Engineer: The surface this minibinder covers is a sheet of strands and its neighbouring loops on the TATA-box-binding protein from Thermococci.

The target sequence is: MLVAKPCTSMKAINVTPKEKFDLDLEEVCECLAEKGYQIKRVTKFLALVRKTYDISIFPSGKIIVKETNNKEEALKIAQEIYECIKAYKVS

The starting binder is: SPLISKTVVHIVIAILITMLFIAGSEKLVAKLDEIGKKPNGQQLLLKFVRGNLSKEQKKKGVAFMRENIEEVPDKNKDEFRQLVAILEKIANQ

The two are predicted to dock like this:
Amino acid sequence: MLVAKPCTSMKAINVTPKEKFDLDLEEVCECLAEKGYQIKRVTKFLALVRKTYDISIFPSGKIIVKETNNKEEALKIAQEIYECIKAYKVS
Amino acid sequence: SPLISKTVVHIVIAILITMLFIAGSEKLVAKLDEIGKKPNGQQLLLKFVRGNLSKEQKKKGVAFMRENIEEVPDKNKDEFRQLVAILEKIANQ
């Protein structure tokens, strides 16, 4: 289950999973690249990717979608990203 | 000054990189990414914040770190708050 909330300090939407993951961000980004995402940076603690919007991904599974106020659009993007997360589908 | 674990320093760097990335500050992101690869990351992070961020950017960074405290493991939250407080003091100078 995903919860979308606006960032209080910037124009962006936080999408947070109900339970925290411990993602392998390099594996997630390999999958995202196959879906057409540009992989700008990936480290153990952060992935920066882009398709329509700039997106940051944390190991917990939290994502931040830049420059949108549209919670529904941010949730749809998050669901696409979460297709790359096996633990999300099983749990 | 308090000793901050490497894990907490890397988490703060990741959160600050996220803020700068959202703001479109690609050169600052690159600088901070390189700092995260070095063994003396706490000292370099403080230097970076003093020398590369405007007062407004410093204050936004502190606010963004607090907004994202739930990304910090519970065992690391006290140290995270300590480092954020140090950065806030810098932001108010």
């Amino acid at each position: 289950m995903l919860v979308a909330k606006p960032c209080t300090s910037m124009k962006a939407i936080n999408v947070t999973p109900k339970e925290k993951f411990d993602l392998d961000l390099e594996e997630v980004c390999e999958c995202l690249a196959e879906k057409g995402y540009q992989i700008k940076r990936v480290t153990k603690f952060l992935a920066l990717v882009r398709k329509t919007y700039d997106i940051s991904i944390f190991p917990s599974g939290k994502i931040i979608v830049k420059e949108t106020n549209n919670k529904e659009e941010a949730l749809k993007i998050a669901q696409e990203i979460y297709e790359c997360i096996k633990a999300y589908k099983v749990s | 000054s308090p000793l901050i674990s490497k894990t907490v320093v890397h988490i703060v760097i990741a959160i600050l990189i996220t803020m700068l990335f959202i703001a479109g500050s690609e050169k600052l992101v690159a600088k901070l990414d390189e700092i995260g690869k070095k063994p003396n990351g706490q000292q370099l992070l403080l230097k970076f914040v003093r020398g590369n961020l405007s007062k407004e950017q410093k204050k936004k960074g502190v606010a963004f770190m607090r907004e994202n405290i739930e990304e910090v493991p519970d065992k690391n939250k006290d140290e995270f708050r300590q480092l954020v407080a140090i950065l806030e003091k810098i932001a108010n100078q």

Analyst: That surface is hydrophobic in places, with many lysines and arginines alongside, and binder helices 1 and 4 cover most of it. All structures and binding effects here are computed, not measured. Each step is made on, and compared with, the best design so far.

Engineer: V72A shortens a binder loop valine that only grazes target K20. Which way does binding move?

Analyst: Upward: predicted binding improves, and the swap stays. Alanine also just grazes K20, while binder A14 gains contact with target L46. The local contacts don't explain the gain.

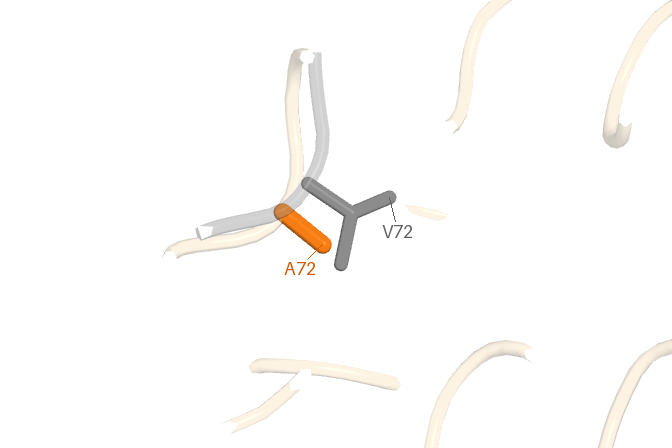
V72A, with no target residue near enough to draw; close-ups show old side chains gray, new ones orange and target residues blue. Dashes in these pictures mark polar contacts in a single prediction; the text follows the consensus of the predictions, so the two can differ.

Engineer: In helix 1, I22 rests against target M10, A12, I64 and K66, with a backbone hydrogen bond to K66. What does I22F do to the interaction?

Analyst: It tightens the modelled interaction greatly and is carried forward. Phenylalanine keeps those contacts and adds target D54 and I55. The broad ring probably fills space over the strands that isoleucine leaves empty.

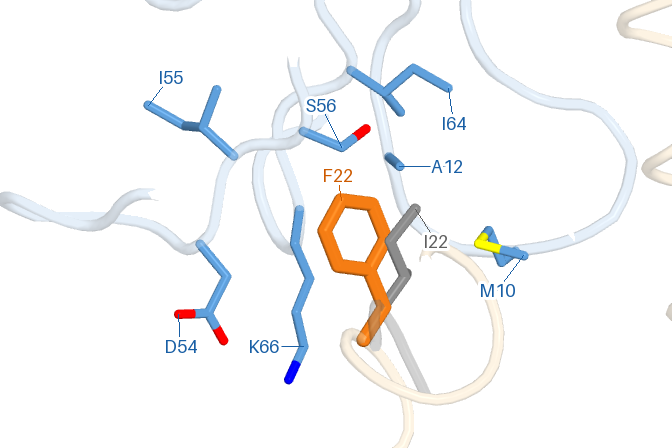
I22F among target M10, A12, D54, I55, I64 and K66.

Engineer: A14W+F21K+F22R replaces that ring, along with A14, which touches target F45 and L46, and F21, which touches target K40, L48 and D54. Is it likely to strengthen binding?

Analyst: No, it is predicted to weaken binding severely. No reliable pose emerges, so the new contacts are unknown. Crowding, or positive charges near target lysines, could be responsible, but this step cannot separate the swaps.

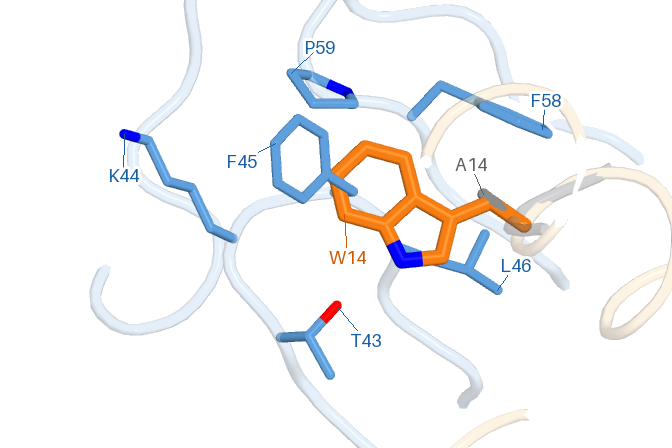
A14W, with the variant overlaid on the earlier design's pose, near target F45, L46 and F58.

Engineer: T18, in helix 1, sits against target S56 and hydrogen-bonds to it. Does T18N improve affinity?

Analyst: No, predicted affinity drops sharply. Asparagine bonds to target S56 and K66 and touches L46, but neighbouring contacts rearrange: binder A14, M19 and F21 lose target L46, M10 and D54, respectively. The new contacts apparently don't repay the disturbed packing, so threonine stays.

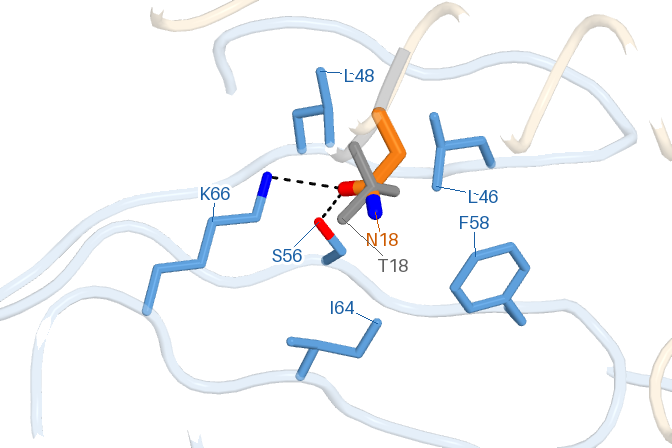
T18N with target L46, S56 and K66.

Engineer: I17 in helix 1 touches target L46, K60 in helix 4 skims target S9, and N76 in helix 5 has no lasting contact. Would I17M+K60Q+N76L make a stronger or weaker binder?

Analyst: Stronger, by prediction, and all three are kept. M17 reaches target R41 as well as L46, and Q60 hydrogen-bonds to the backbone of target S9. Binder E26 gains salt bridges to target K40 and R50, and binder K77 no longer sits near the like charge of target K20, though binder E67 loses its bond to target N14. No single swap can take the credit.

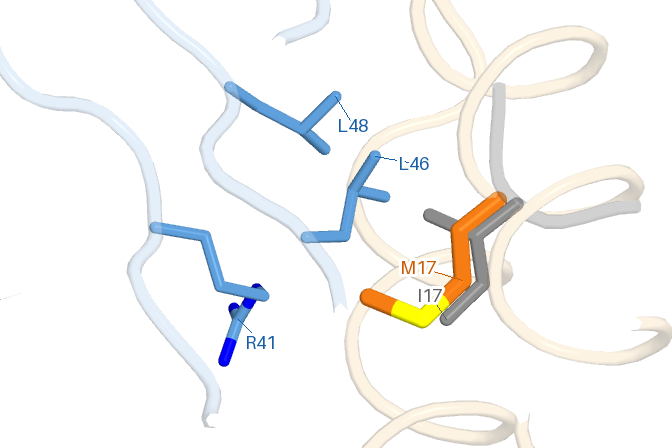
I17M with target R41, L46 and L48.

Engineer: H10, in helix 1, leans on target F45. Does binding drop with H10L?

Analyst: No, it is expected to hold steady, so histidine remains. Leucine still meets F45, as binder T7 and I11 now do. Either side chain seems adequate against that ring.

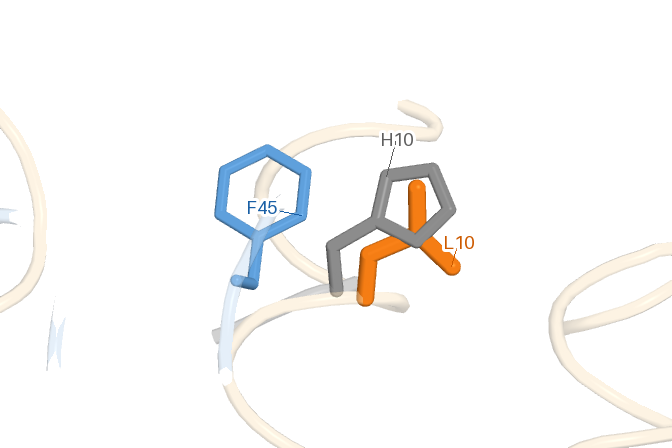
H10L beside target F45.

Engineer: E26Q neutralizes the helix 2 glutamate paired with target K40 and R50. In which direction does binding go?

Analyst: Neither way in the predictions, and E26 stays. Glutamine makes no lasting contact, so those salt bridges probably add little, perhaps because water competes for the charges.

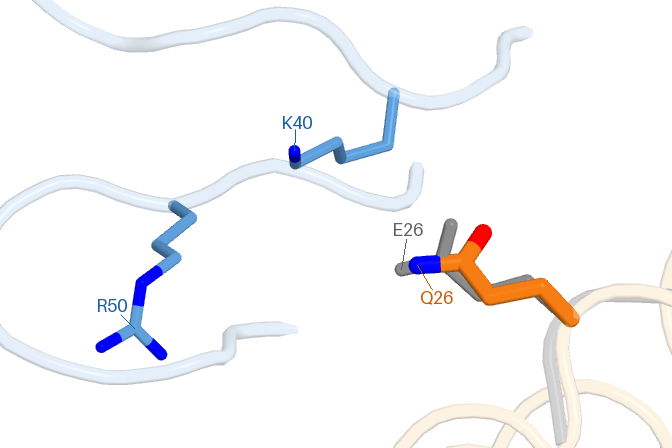
E26Q with target K40 and R50.

Engineer: E71, in helix 4, lies against target F58 and K62 and hydrogen-bonds to S60. How does E71Q affect the interaction?

Analyst: The modelled interaction holds, and the swap is left out. Glutamine keeps the same contacts, which suggests that the charge is dispensable.

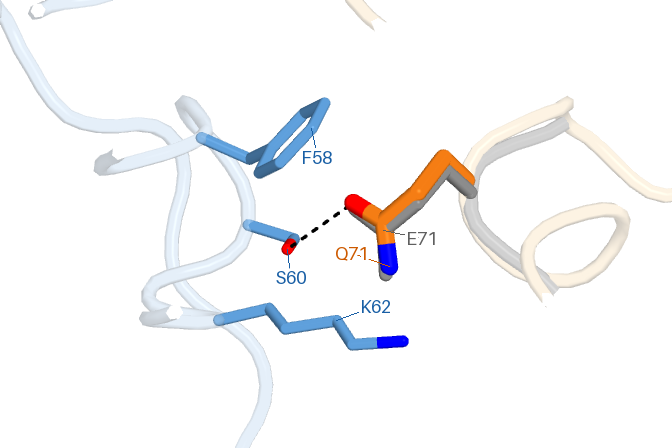
E71Q with target F58, S60 and K62.

Engineer: F22 now nestles among target M10, A12, D54, I55, I64, V65 and K66. Is F22Y likely to strengthen binding?

Analyst: No, weaker binding is predicted, so F22 stays. Tyrosine retains only M10, D54 and K66, and loses the backbone bond to K66. Its hydroxyl is costly to bury and probably pushes the ring out of its seat.

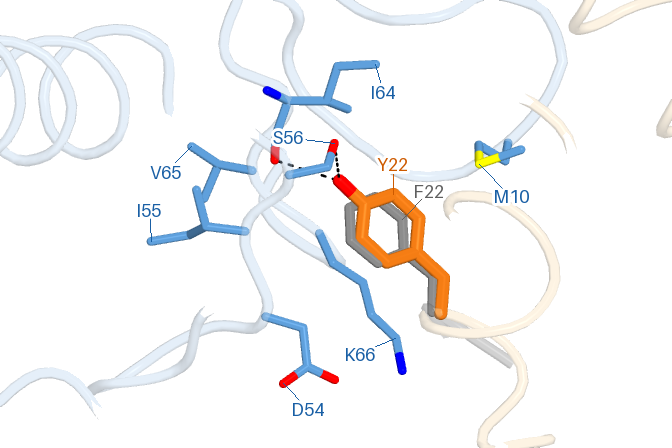
F22Y among target M10, D54, I55, I64, V65 and K66.

Engineer: A63, in helix 4, only brushes target S9. Does A63E raise affinity?

Analyst: No, computed affinity is steady, and alanine remains. Glutamate also just brushes S9, apparently finding no partner for its charge.

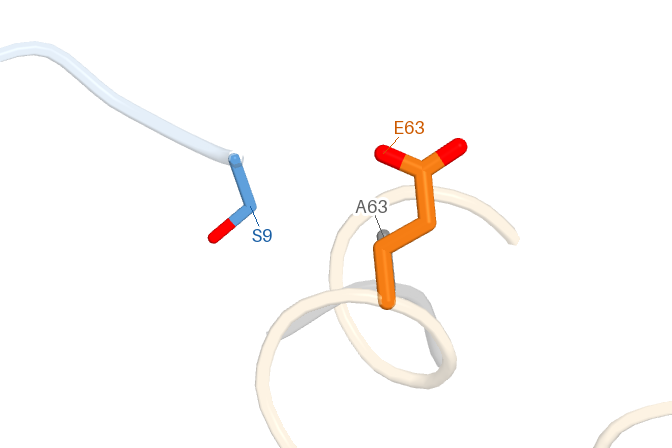
A63E beside target S9.

Engineer: T7, in helix 1, has no stable hold on the target. Would you call T7E stronger or weaker?

Analyst: Neither; predicted binding is comparable, so T7 stays. Glutamate makes no stable contact either. Binder M17 slips off target R41 at no evident cost.

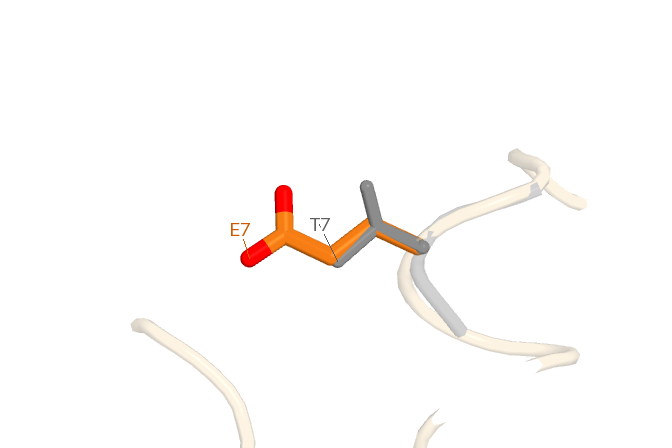
T7E, with no target residue close enough to show.

Engineer: Judge A14W alone, where the helix 1 alanine tucks against target F45 and L46. Does binding drop?

Analyst: Yes, predicted binding drops steeply, and alanine stays. Tryptophan touches only F45, while binder H10, I15 and M17 lose target F45, F58 and R41, respectively. The bulky ring probably wedges the helix away from the sheet.

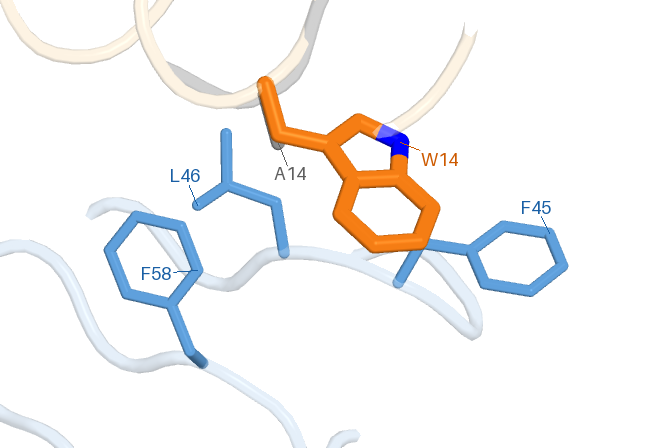
A14W with target F45, L46 and F58.

Engineer: M19 in helix 1 touches target M10, and D33 in helix 2 forms a salt bridge with target R41. E67 in helix 4 lies against target C7 and T8, bonding to the side chains and backbone of T8 and S9. Which way does M19W+D33Q+E67N move binding?

Analyst: Downward: modelled binding deteriorates, and none is kept. W19 still touches M10, Q33 trades the salt bridge for a hydrogen bond and meets target T43, and the shorter N67 bonds only to T8. Poorer polar anchoring is plausible, but so is crowding by tryptophan.

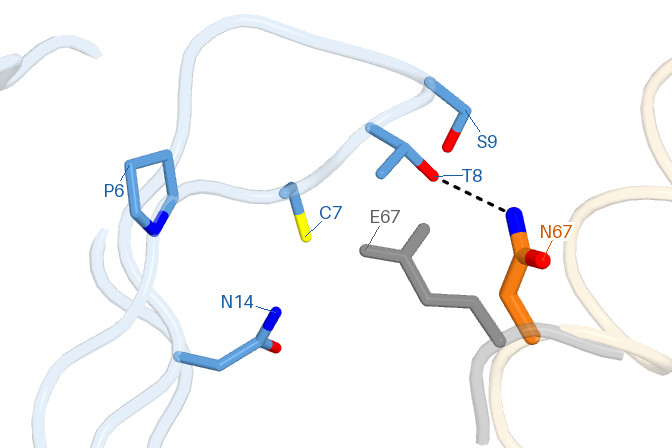
E67N with target C7, T8, S9 and N14.

Engineer: A30, in helix 2, hardly reaches target R41. What does A30R do to the interaction?

Analyst: Nothing notable is predicted, so it isn't adopted. Arginine lies against R41, bringing like charges together. Added contact and repulsion may cancel.

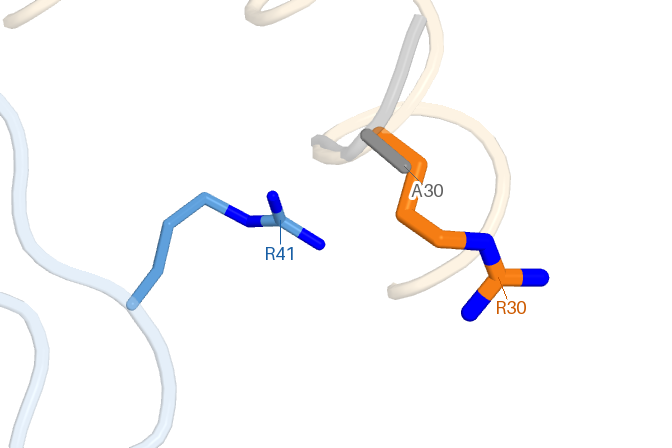
A30R beside target R41.

Engineer: E71F replaces the glutamate that bonds to target S60 and touches F58 and K62. Is stronger binding likely?

Analyst: No, it is expected to weaken, and E71 stays. The ring keeps F58 and K62 and adds target I64, but cannot bond to S60. Since glutamine keeps that bond and is tolerated, this position probably needs a polar tip.

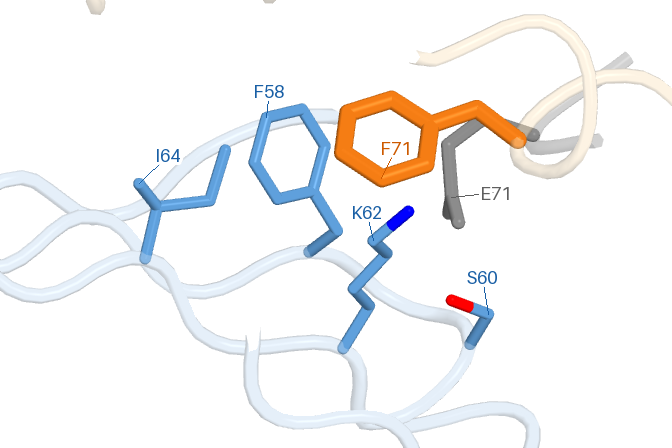
E71F with target F58, S60, K62 and I64.

Engineer: A14I enlarges the alanine facing target F45 and L46. Does affinity improve?

Analyst: No, computed affinity drops, and alanine remains. Isoleucine adds target F58, but binder M17 loses target R41, and binder F22 trades target A12 for S56. As with tryptophan, bulk seems to displace the helix, though at a smaller cost.

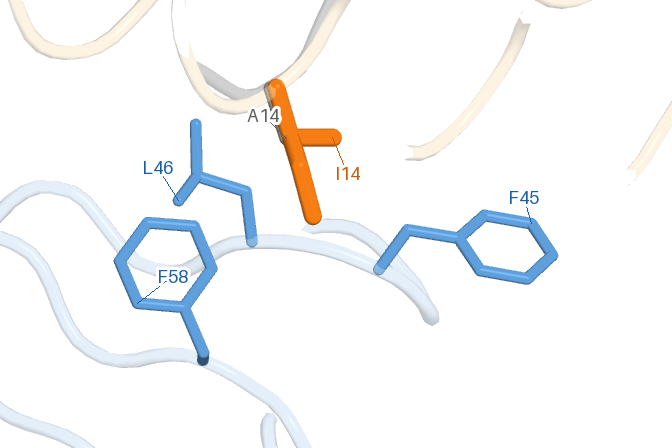
A14I with target F45, L46 and F58.

Engineer: A30M lengthens the alanine at the fringe of target R41. Stronger or weaker?

Analyst: Neither, as modelled, so it is left out. Methionine scarcely reaches R41 either, suggesting that this position has little to grip.

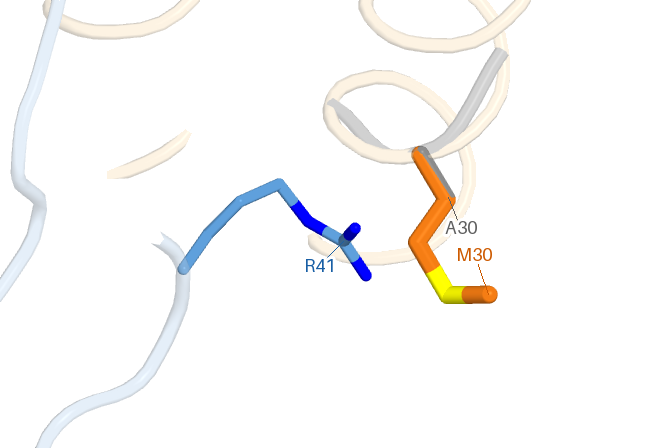
A30M beside target R41.

Engineer: Which design is best overall?

Analyst: The one carrying M17, F22, Q60, A72 and L76, from I17M+I22F+K60Q+V72A+N76L. It is predicted to bind far better than the start, with a confidently modelled interface.

Its sequence is: SPLISKTVVHIVIAILMTMLFFAGSEKLVAKLDEIGKKPNGQQLLLKFVRGNLSKEQKKQGVAFMRENIEEAPDKLKDEFRQLVAILEKIANQ

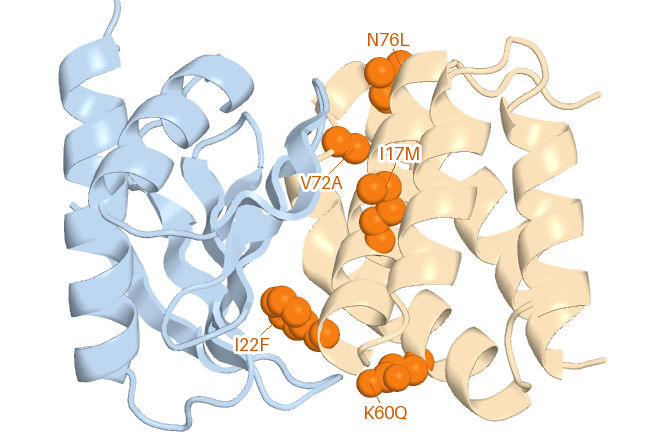
The whole final complex, with the target pale blue, the binder pale orange and side chains that differ from the start as orange spheres.

Engineer: What does this target want from a binder?

Analyst: The predictions favor helix 1 lying close against the sheet. That means a small alanine at binder position 14 against target F45 and L46, threonine at 18 on target S56, and phenylalanine at 22 among target M10, I55 and I64. Binder M17, M19, F21 and F64 extend the hydrophobic contact, though their separate contributions are unknown.

Around that core, they favor glutamate or glutamine at 71, bonding to target S60. Binder D33 pairs with target R41, while binder Q60 and E67 hold the target loop around S9, but the evidence for these comes from combined swaps. Binder positions 7, 10, 26, 30 and 63 tolerate the swaps tried without gaining.

The predictions argue against bulk at 14, asparagine at 18, tyrosine at 22 and phenylalanine at 71. An added contact appears to be a poor trade when it unseats helix 1 or costs the bond to target S60.